Biochemist: The target is a bacterial ParE-like toxin domain-containing protein, with the sequence: MISRTAERFRKLLADLPKETQRQAREAYAQFKKDPYYPGLHFKRVHSKRPIYAVRISREYRALGIQQDSEIIWFWVGSHTDYDNILKQLRHA

The starting minibinder is: DEFEFYEELARKGGAPASVIEDPIFFVMLFEQRKEIKELGITSEKEIEKLFEKYRKKFEKLLSQ

Predicted complex (target, then binder):
């Protein structure tokens, strides 16, 4: 699976705490080695759309969308905002 | 990236920053990119019409 980041993802990440940025870089590297590494908690989070989540840390999550053999990471943020987005995605 | 181009067109078409920055808007742009590419993306007027259609659909989803 080819892993890419959208520019909006990189902008969001740059506004997070520096420790979180380091943890995101570690998670991204681990995802490239093995998407199913248990600490990543890589999972599908929408029943119809190929939208996936990974755990960056206790407080931060990232969202990606898959097409073919590629995933594009398009969002990263707090667990609270993540829960709200998943709720909105259910209605989309 | 190609999504920045589409975001700028939506902004010029009157979409507020709160819509453009919403991750749900990105999901809709992602789903529509194949259709936009198939249209040949050489006509900004046709792209603007397409974005107006999707902007209205997106705003209805948010109002629910």
């Amino acid at each position: 699976m080819i892993s890419r980041t959208a520019e909006r993802f990189r902008k969001l990440l740059a506004d997070l705490p520096k420790e979180t940025q380091r943890q995101a870089r570690e998670a991204y590297a681990q995802f490239k080695k093995d998407p199913y590494y248990p600490g990543l908690h890589f999972k599908r989070v929408h029943s119809k759309r190929p939208i996936y989540a990974v755990r960056i840390s206790r407080e931060y999550r990232a969202l990606g969308i898959q097409q073919d053999s590629e995933i594009i990471w398009f969002w990263v943020g707090s667990h609270t905002d993540y829960d709200n987005i998943l709720k909105q995605l259910r209605h989309a | 990236d190609e999504f920045e181009f589409y975001e700028e067109l939506a902004r010029k078409g009157g979409a507020p920053a709160s819509v453009i920055e919403d991750p749900i808007f990105f999901v809709m742009l992602f789903e529509q990119r194949k259709e936009i590419k198939e249209l040949g993306i050489t006509s900004e007027k046709e792209i603007e019409k397409l974005f107006e259609k999707y902007r209205k659909k997106f705003e209805k989803l948010l109002s629910q």

Structural biologist: All structures and outcomes here are computed rather than measured, so real binding may differ.

Biochemist: In which direction are D22E, F26V and F30M together predicted to push binding?

Structural biologist: The binder's Asp22 sits in a loop, and Phe26 and Phe30 in helix 3, but the starting design has no reliable placement on the target, so their partners are unknown. The predicted push is downward. The variant has no reliable placement either, leaving the cause unclear, and the start remains the parent sequence.

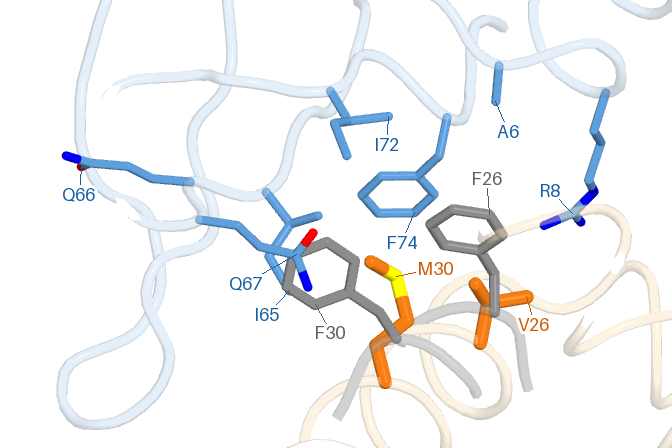
F30M and F26V, with old side chains in gray, new ones in orange, and target residues including Ile65, Ile72 and Phe74 in blue. The close-ups each come from a single predicted structure, whose polar contacts are dashed; the text counts only contacts that most of the models share.

Biochemist: Would the E7Q variant, changed in helix 1, be expected to bind better or worse than the parent sequence?

Structural biologist: The partners of binder Glu7 are likewise unknown. The prediction is worse, and with the placement still uncertain, no contact explains why.

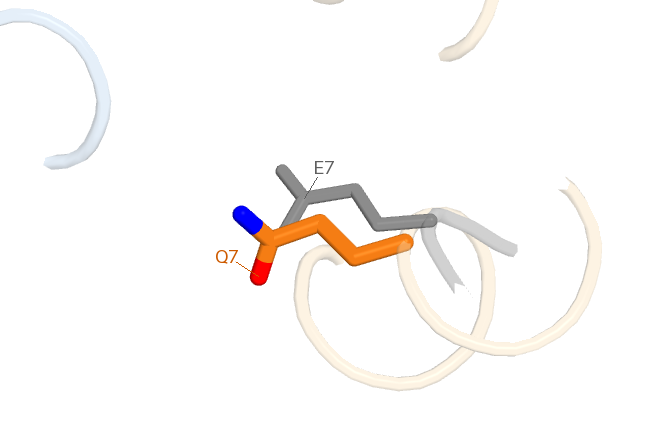
E7Q, with the old binder laid onto the new pose and no target residue close enough to draw.

Biochemist: Explain briefly how L62K, in helix 4, changes predicted binding.

Structural biologist: Binder Leu62 has no assignable contacts. The mutation boosts predicted binding greatly and enters the parent sequence. The binder now takes a defined position, with Lys62 hydrogen-bonding to target Gln88. A long side chain with a charged tip probably suits that polar helix residue better than leucine does.

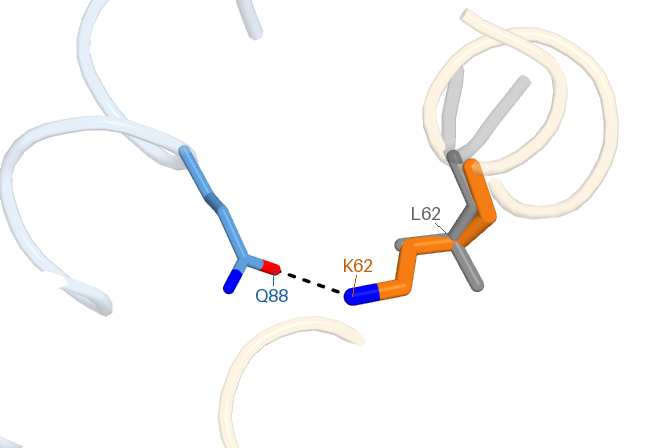
L62K beside target Gln88.

Biochemist: Would E4K, F26M and V27M likely compromise the binder's hold?

Structural biologist: In helix 1, binder Glu4 lies near the like-charged target Glu7. In helix 3, Phe26 rests on target Ala6 and Phe74, and Val27 on target Ile51 and Phe74. Yes, the modelled hold weakens. Lys4 only grazes target Glu7, Met26 brushes target Arg8 and Phe74, and Met27 meets target Arg49, Ile51 and Leu89. Disturbed packing around Phe74 may outweigh any relief of repulsion.

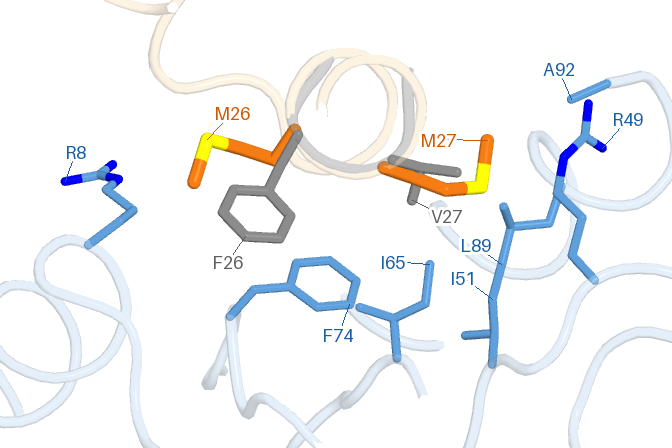
V27M and F26M among target residues including Arg49, Ile51, Phe74 and Leu89.

Biochemist: What happens to binding when helix 3 carries I24Y, F26Y and V27I?

Structural biologist: Binder Ile24 lies against target Gln88 and Leu89, while Phe26 and Val27 share target Phe74. Predicted binding deteriorates sharply, and the complex loses its defined arrangement. All three replacements are larger, so crowding is plausible, though none can be blamed individually.

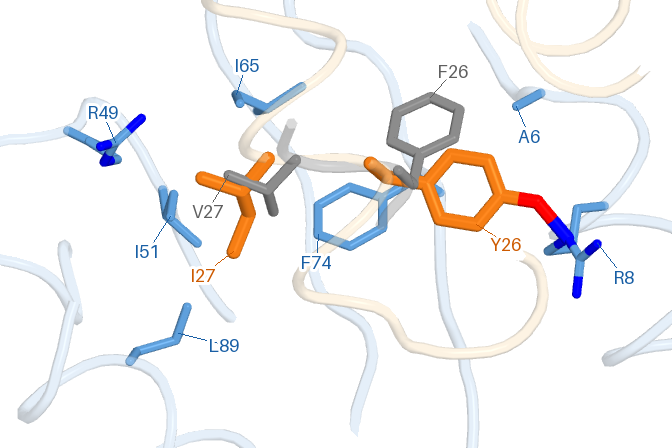
V27I and F26Y near target Ala6, Ile51 and Phe74.

Biochemist: Which way do E7K, F26M and K57E move binding?

Structural biologist: Binder Glu7 grazes target Arg8, Phe26 covers target Ala6 and Phe74, and Lys57 in helix 4 sits near the similarly positive target Arg49. Modelled binding moves steeply downward, with no dependable placement. Losing the aromatic ring and putting a positive charge near Arg8 could both contribute.

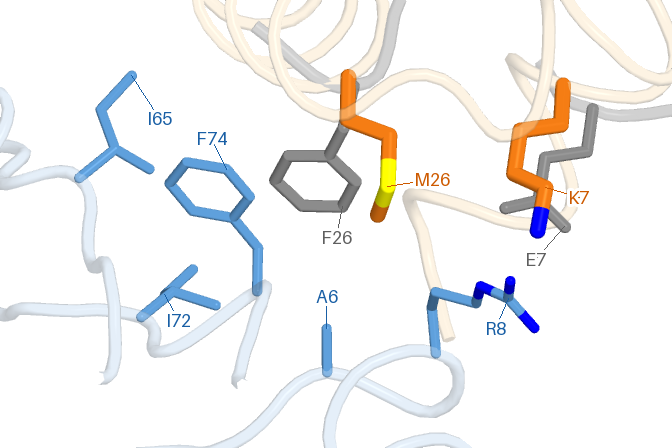
F26M and E7K near target Ala6, Arg8 and Phe74.

Biochemist: In helix 4, binder Leu61 contacts target His91 and Ala92. Would L61H bind better or worse?

Structural biologist: Worse than the parent sequence, by prediction. His61 keeps only the His91 contact, and binder Lys62 loses its hydrogen bond to target Gln88. New bonds to target Arg8 apparently fail to compensate. A polar ring may fit poorly against this end of the target.

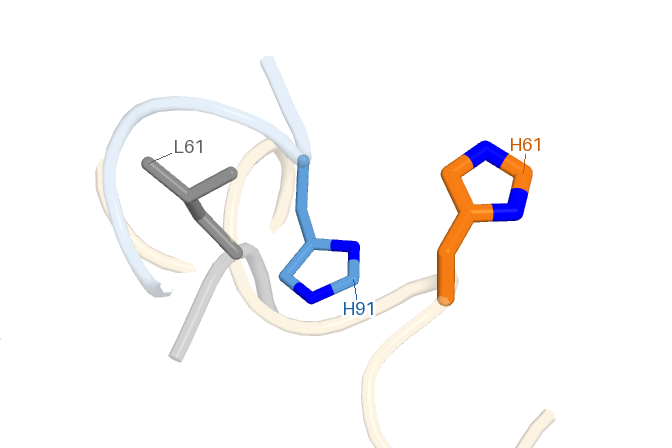
L61H beside target His91, with the old binder laid onto the new pose.

Biochemist: How do M28K, F30M and K34T, all in helix 3, change binding?

Structural biologist: Binder Met28 skims target Arg49, Phe30 lies across target Ile65, Gln67 and Ile72, and Lys34 leans on that same Gln67. The mutations severely erode predicted binding. No clear arrangement remains, perhaps because Lys28 repels Arg49 while packing against the target's strands also changes.

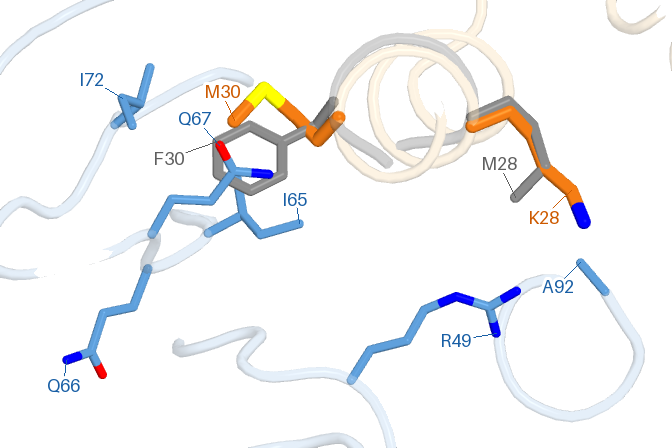
F30M and M28K near target Arg49, Ile65, Gln67 and Ile72.

Biochemist: Would L61F, replacing the leucine against target His91 and Ala92, likely loosen the hold?

Structural biologist: Yes, it is expected to loosen. Phe61 keeps both partners and adds target Gln88, while binder Glu7 gains a salt bridge to target Arg8. These contacts don't explain the decline, but they show that touching more of the target need not help.

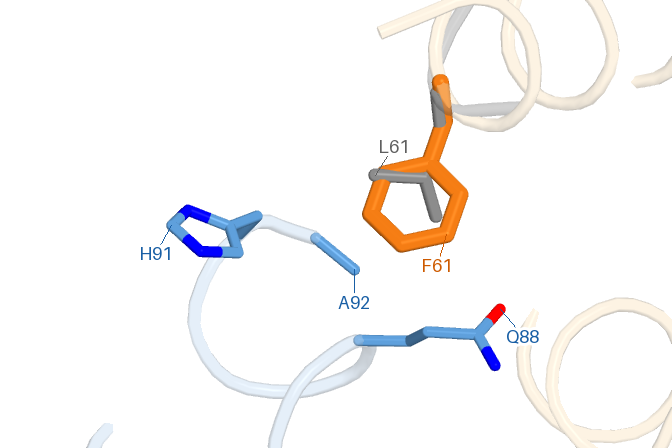
L61F with target Gln88, His91 and Ala92.

Biochemist: What happens with I24M, where the binder's isoleucine meets target Gln88 and Leu89?

Structural biologist: Binding is predicted to deteriorate, although Met24 retains both and reaches target Ala92. One possibility is that flexible methionine costs more to fix in place than branched isoleucine.

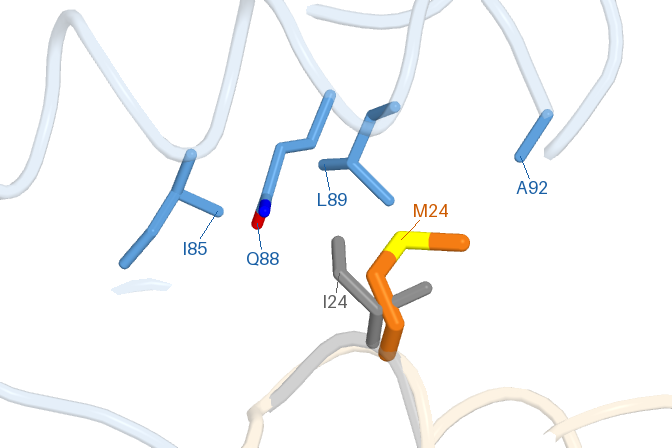
I24M with target Ile85, Gln88, Leu89 and Ala92.

Biochemist: In which direction do E2Y, I20D and V27R push binding?

Structural biologist: Binder Glu2 in helix 1 has no steady partner, Ile20 in helix 2 lightly touches target Arg8, and Val27 sits on target Ile51 and Phe74. The computed push is strongly downward, and the placement becomes uncertain. Forcing a charged arginine into that hydrophobic patch is a plausible cause, though this round doesn't isolate it.

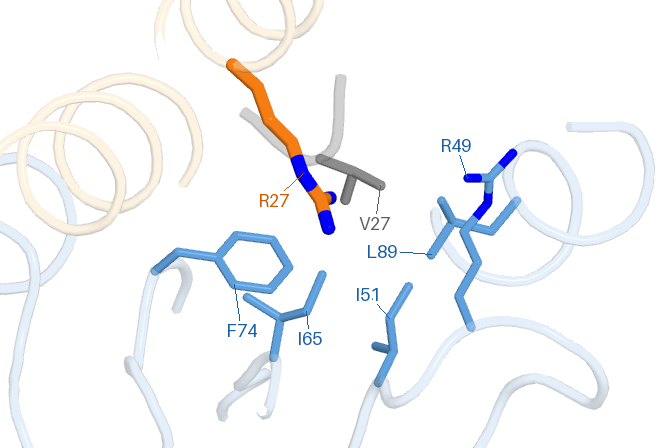
V27R laid onto the earlier design's pose, near target Ile51, Ile65 and Phe74.

Biochemist: Would E2Q alone, at that unpartnered glutamate, bind better or worse than the parent sequence?

Structural biologist: Worse, as modelled. Gln2 finds no lasting partner either, and binder Lys34 loses touch with target Gln67. The local contacts offer no clear reason.

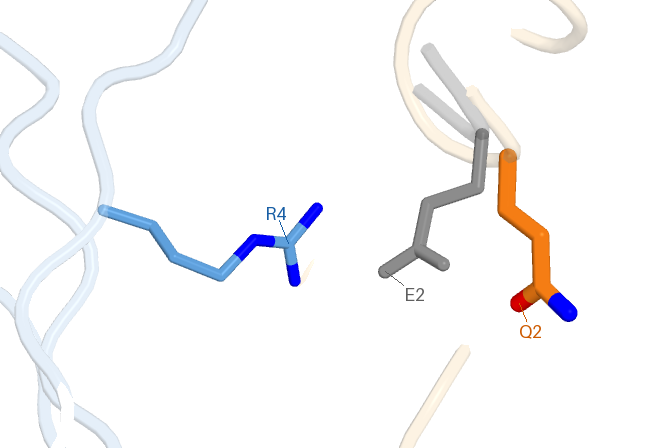
E2Q near target Arg4.

Biochemist: In helix 3, binder Pro23 nestles against target Phe74, Trp75 and Ile85. How does P23Y change binding?

Structural biologist: It erodes predicted binding badly, leaving no trustworthy arrangement. Proline's compact ring suits aromatic surfaces, and tyrosine is probably too large for this space.

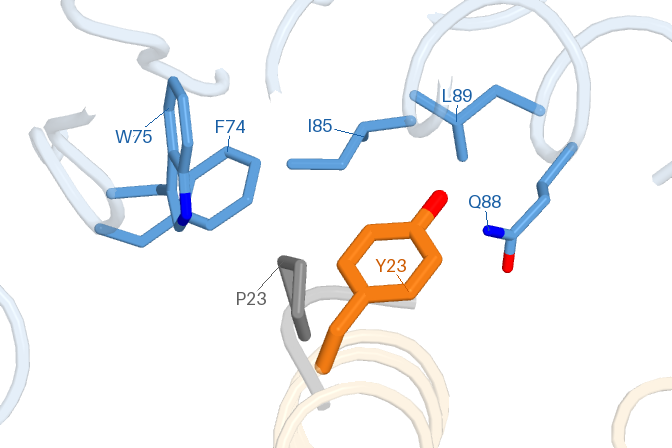
P23Y laid onto the earlier design's pose, near target Phe74, Trp75 and Ile85.

Biochemist: Would P23A, putting a small residue in that same space, likely compromise the hold?

Structural biologist: Yes, the predicted hold suffers. The binder sits differently, with Ala23 on target Ile51 and Phe74, away from Trp75 and Ile85. Smallness alone seems insufficient, so proline's shape or rigidity probably matters.

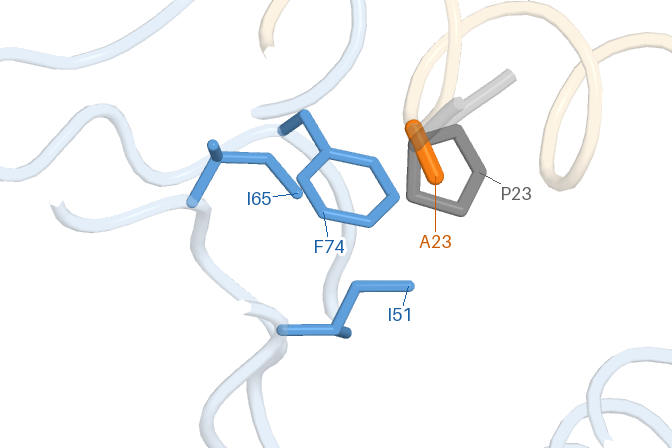
P23A with target Ile51, Ile65 and Phe74, the old binder laid onto the new pose.

Biochemist: At the binder's tip, Asp1 hydrogen-bonds to the backbone of target Glu7, despite their like charges. What happens with D1V?

Structural biologist: Computed binding deteriorates. Val1 makes no stable contact, and its side chain cannot hydrogen-bond, suggesting that the bond is worth more than the repulsion costs.

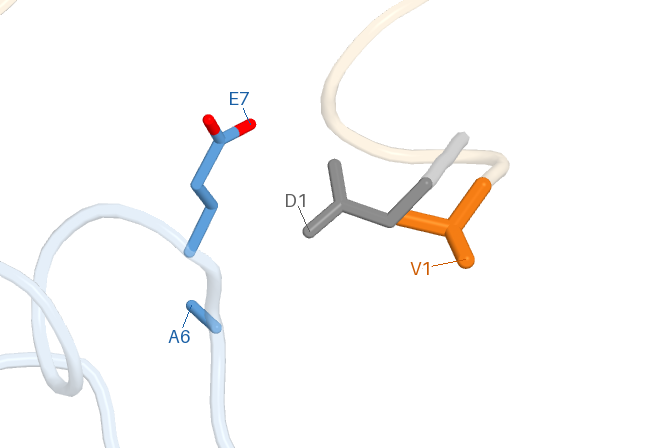
D1V near target Ala6 and Glu7.

Biochemist: Which way does K62Q push binding, given the lysine's hydrogen bond to target Gln88?

Structural biologist: Downward, in the prediction. Gln62 has no consistent partner, although the binder gains bonds to target Arg8 elsewhere. Shorter, neutral glutamine may be less able to engage Gln88.

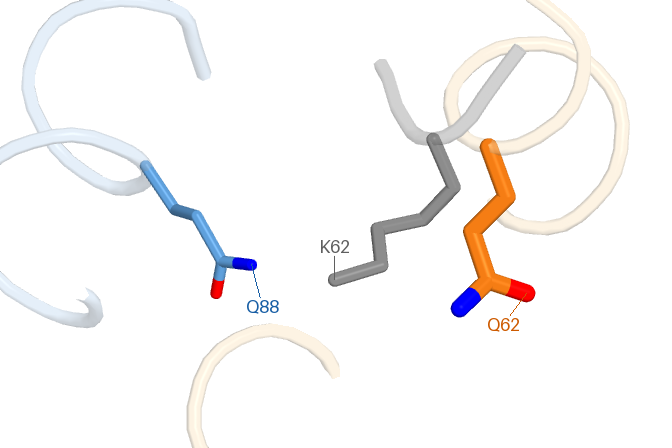
K62Q near target Gln88.

Biochemist: Would L61I, again replacing the leucine on target His91 and Ala92, bind better or worse?

Structural biologist: It is predicted to bind better, and becomes the parent sequence. Ile61 rests on target Gln88 and Ala92. Since histidine and phenylalanine both fare worse than leucine, the site seems to prefer an aliphatic side chain, with isoleucine's branching perhaps fitting more neatly.

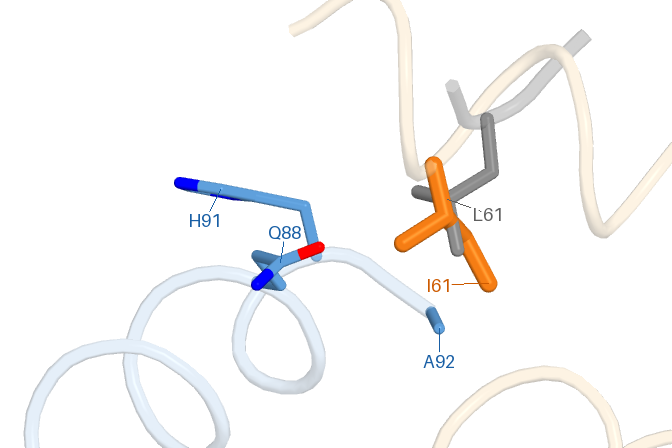
L61I with target Gln88, His91 and Ala92.

Biochemist: Would D1P, E21V and K62R likely compromise the hold?

Structural biologist: Binder Asp1 bonds to the backbone of target Glu7, Glu21 in helix 2 lies against target Arg8 in a salt bridge, and Lys62 bonds to target Gln88. Yes, the modelled hold weakens greatly. Pro1 loses its partner, Val21 bonds to Arg8 through its backbone, and Arg62 still engages Gln88. Binder Glu2, Phe3 and Phe26 lose target Arg4, Ile72 and Ala6 respectively, so a loosened N-terminal end may contribute.

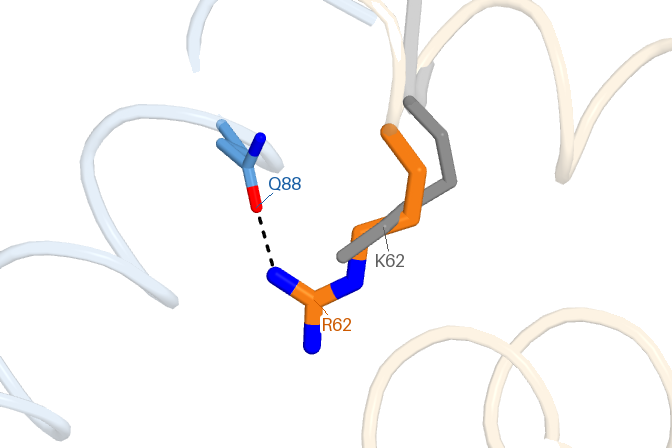
K62R beside target Gln88.

Biochemist: What happens when the binder carries G13M, E21Q and F30V?

Structural biologist: Binder Gly13 in helix 1 has no regular partner, Glu21 pairs with target Arg8, and Phe30 spans target Ile65, Gln67 and Ile72. Predicted binding improves, and all three mutations are kept. Met13 remains unpartnered, Gln21 only brushes Arg8, and Val30 touches Ile65 while its backbone hydrogen-bonds to Gln67. Target Arg8 gains a salt bridge with binder Glu7, a backbone hydrogen bond from Ile20 and packing from Phe26. That rearrangement may help, but no single mutation can take the credit.

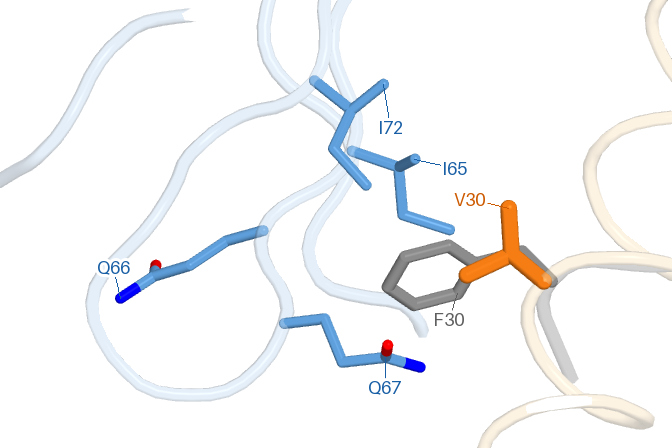
F30V with target Ile65, Gln66, Gln67 and Ile72.

Biochemist: Which design ranks best overall?

Structural biologist: The one carrying G13M, E21Q, F30V, L61I and K62 in place of Leu62, which has a confidently modelled interface and is predicted to bind far better than the start: DEFEFYEELARKMGAPASVIQDPIFFVMLVEQRKEIKELGITSEKEIEKLFEKYRKKFEKIKSQ

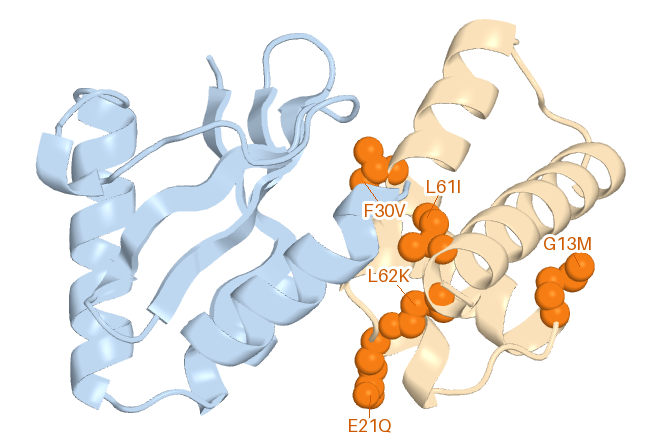
The final complex, with the target pale blue, the binder pale orange and side chains that differ from the start as orange spheres.

Biochemist: So what does this target want from a binder?

Structural biologist: The predictions favor a closely fitted hydrophobic face on helix 3. That means proline at 23 against target Phe74, Trp75 and Ile85, isoleucine at 24 against target Gln88 and Leu89, and phenylalanine at 26 with valine at 27 around target Phe74. Valine at 30 is accommodated on target Ile65. On helix 4, they favor isoleucine at 61 beside target Ala92 and lysine at 62 to reach target Gln88.

Polar contacts surround that face. Binder Asp1 bonds to the target's backbone, while binder Glu2, Glu7 and Glu31 pair with target Arg4, Arg8 and Arg49 respectively. The predictions argue against replacing Pro23, putting rings at 61 or neutralizing the acids at 1, 2 and 7. Less certainly, because most such mutations come in combination, they also disfavor adding bulk or positive charge to the hydrophobic face.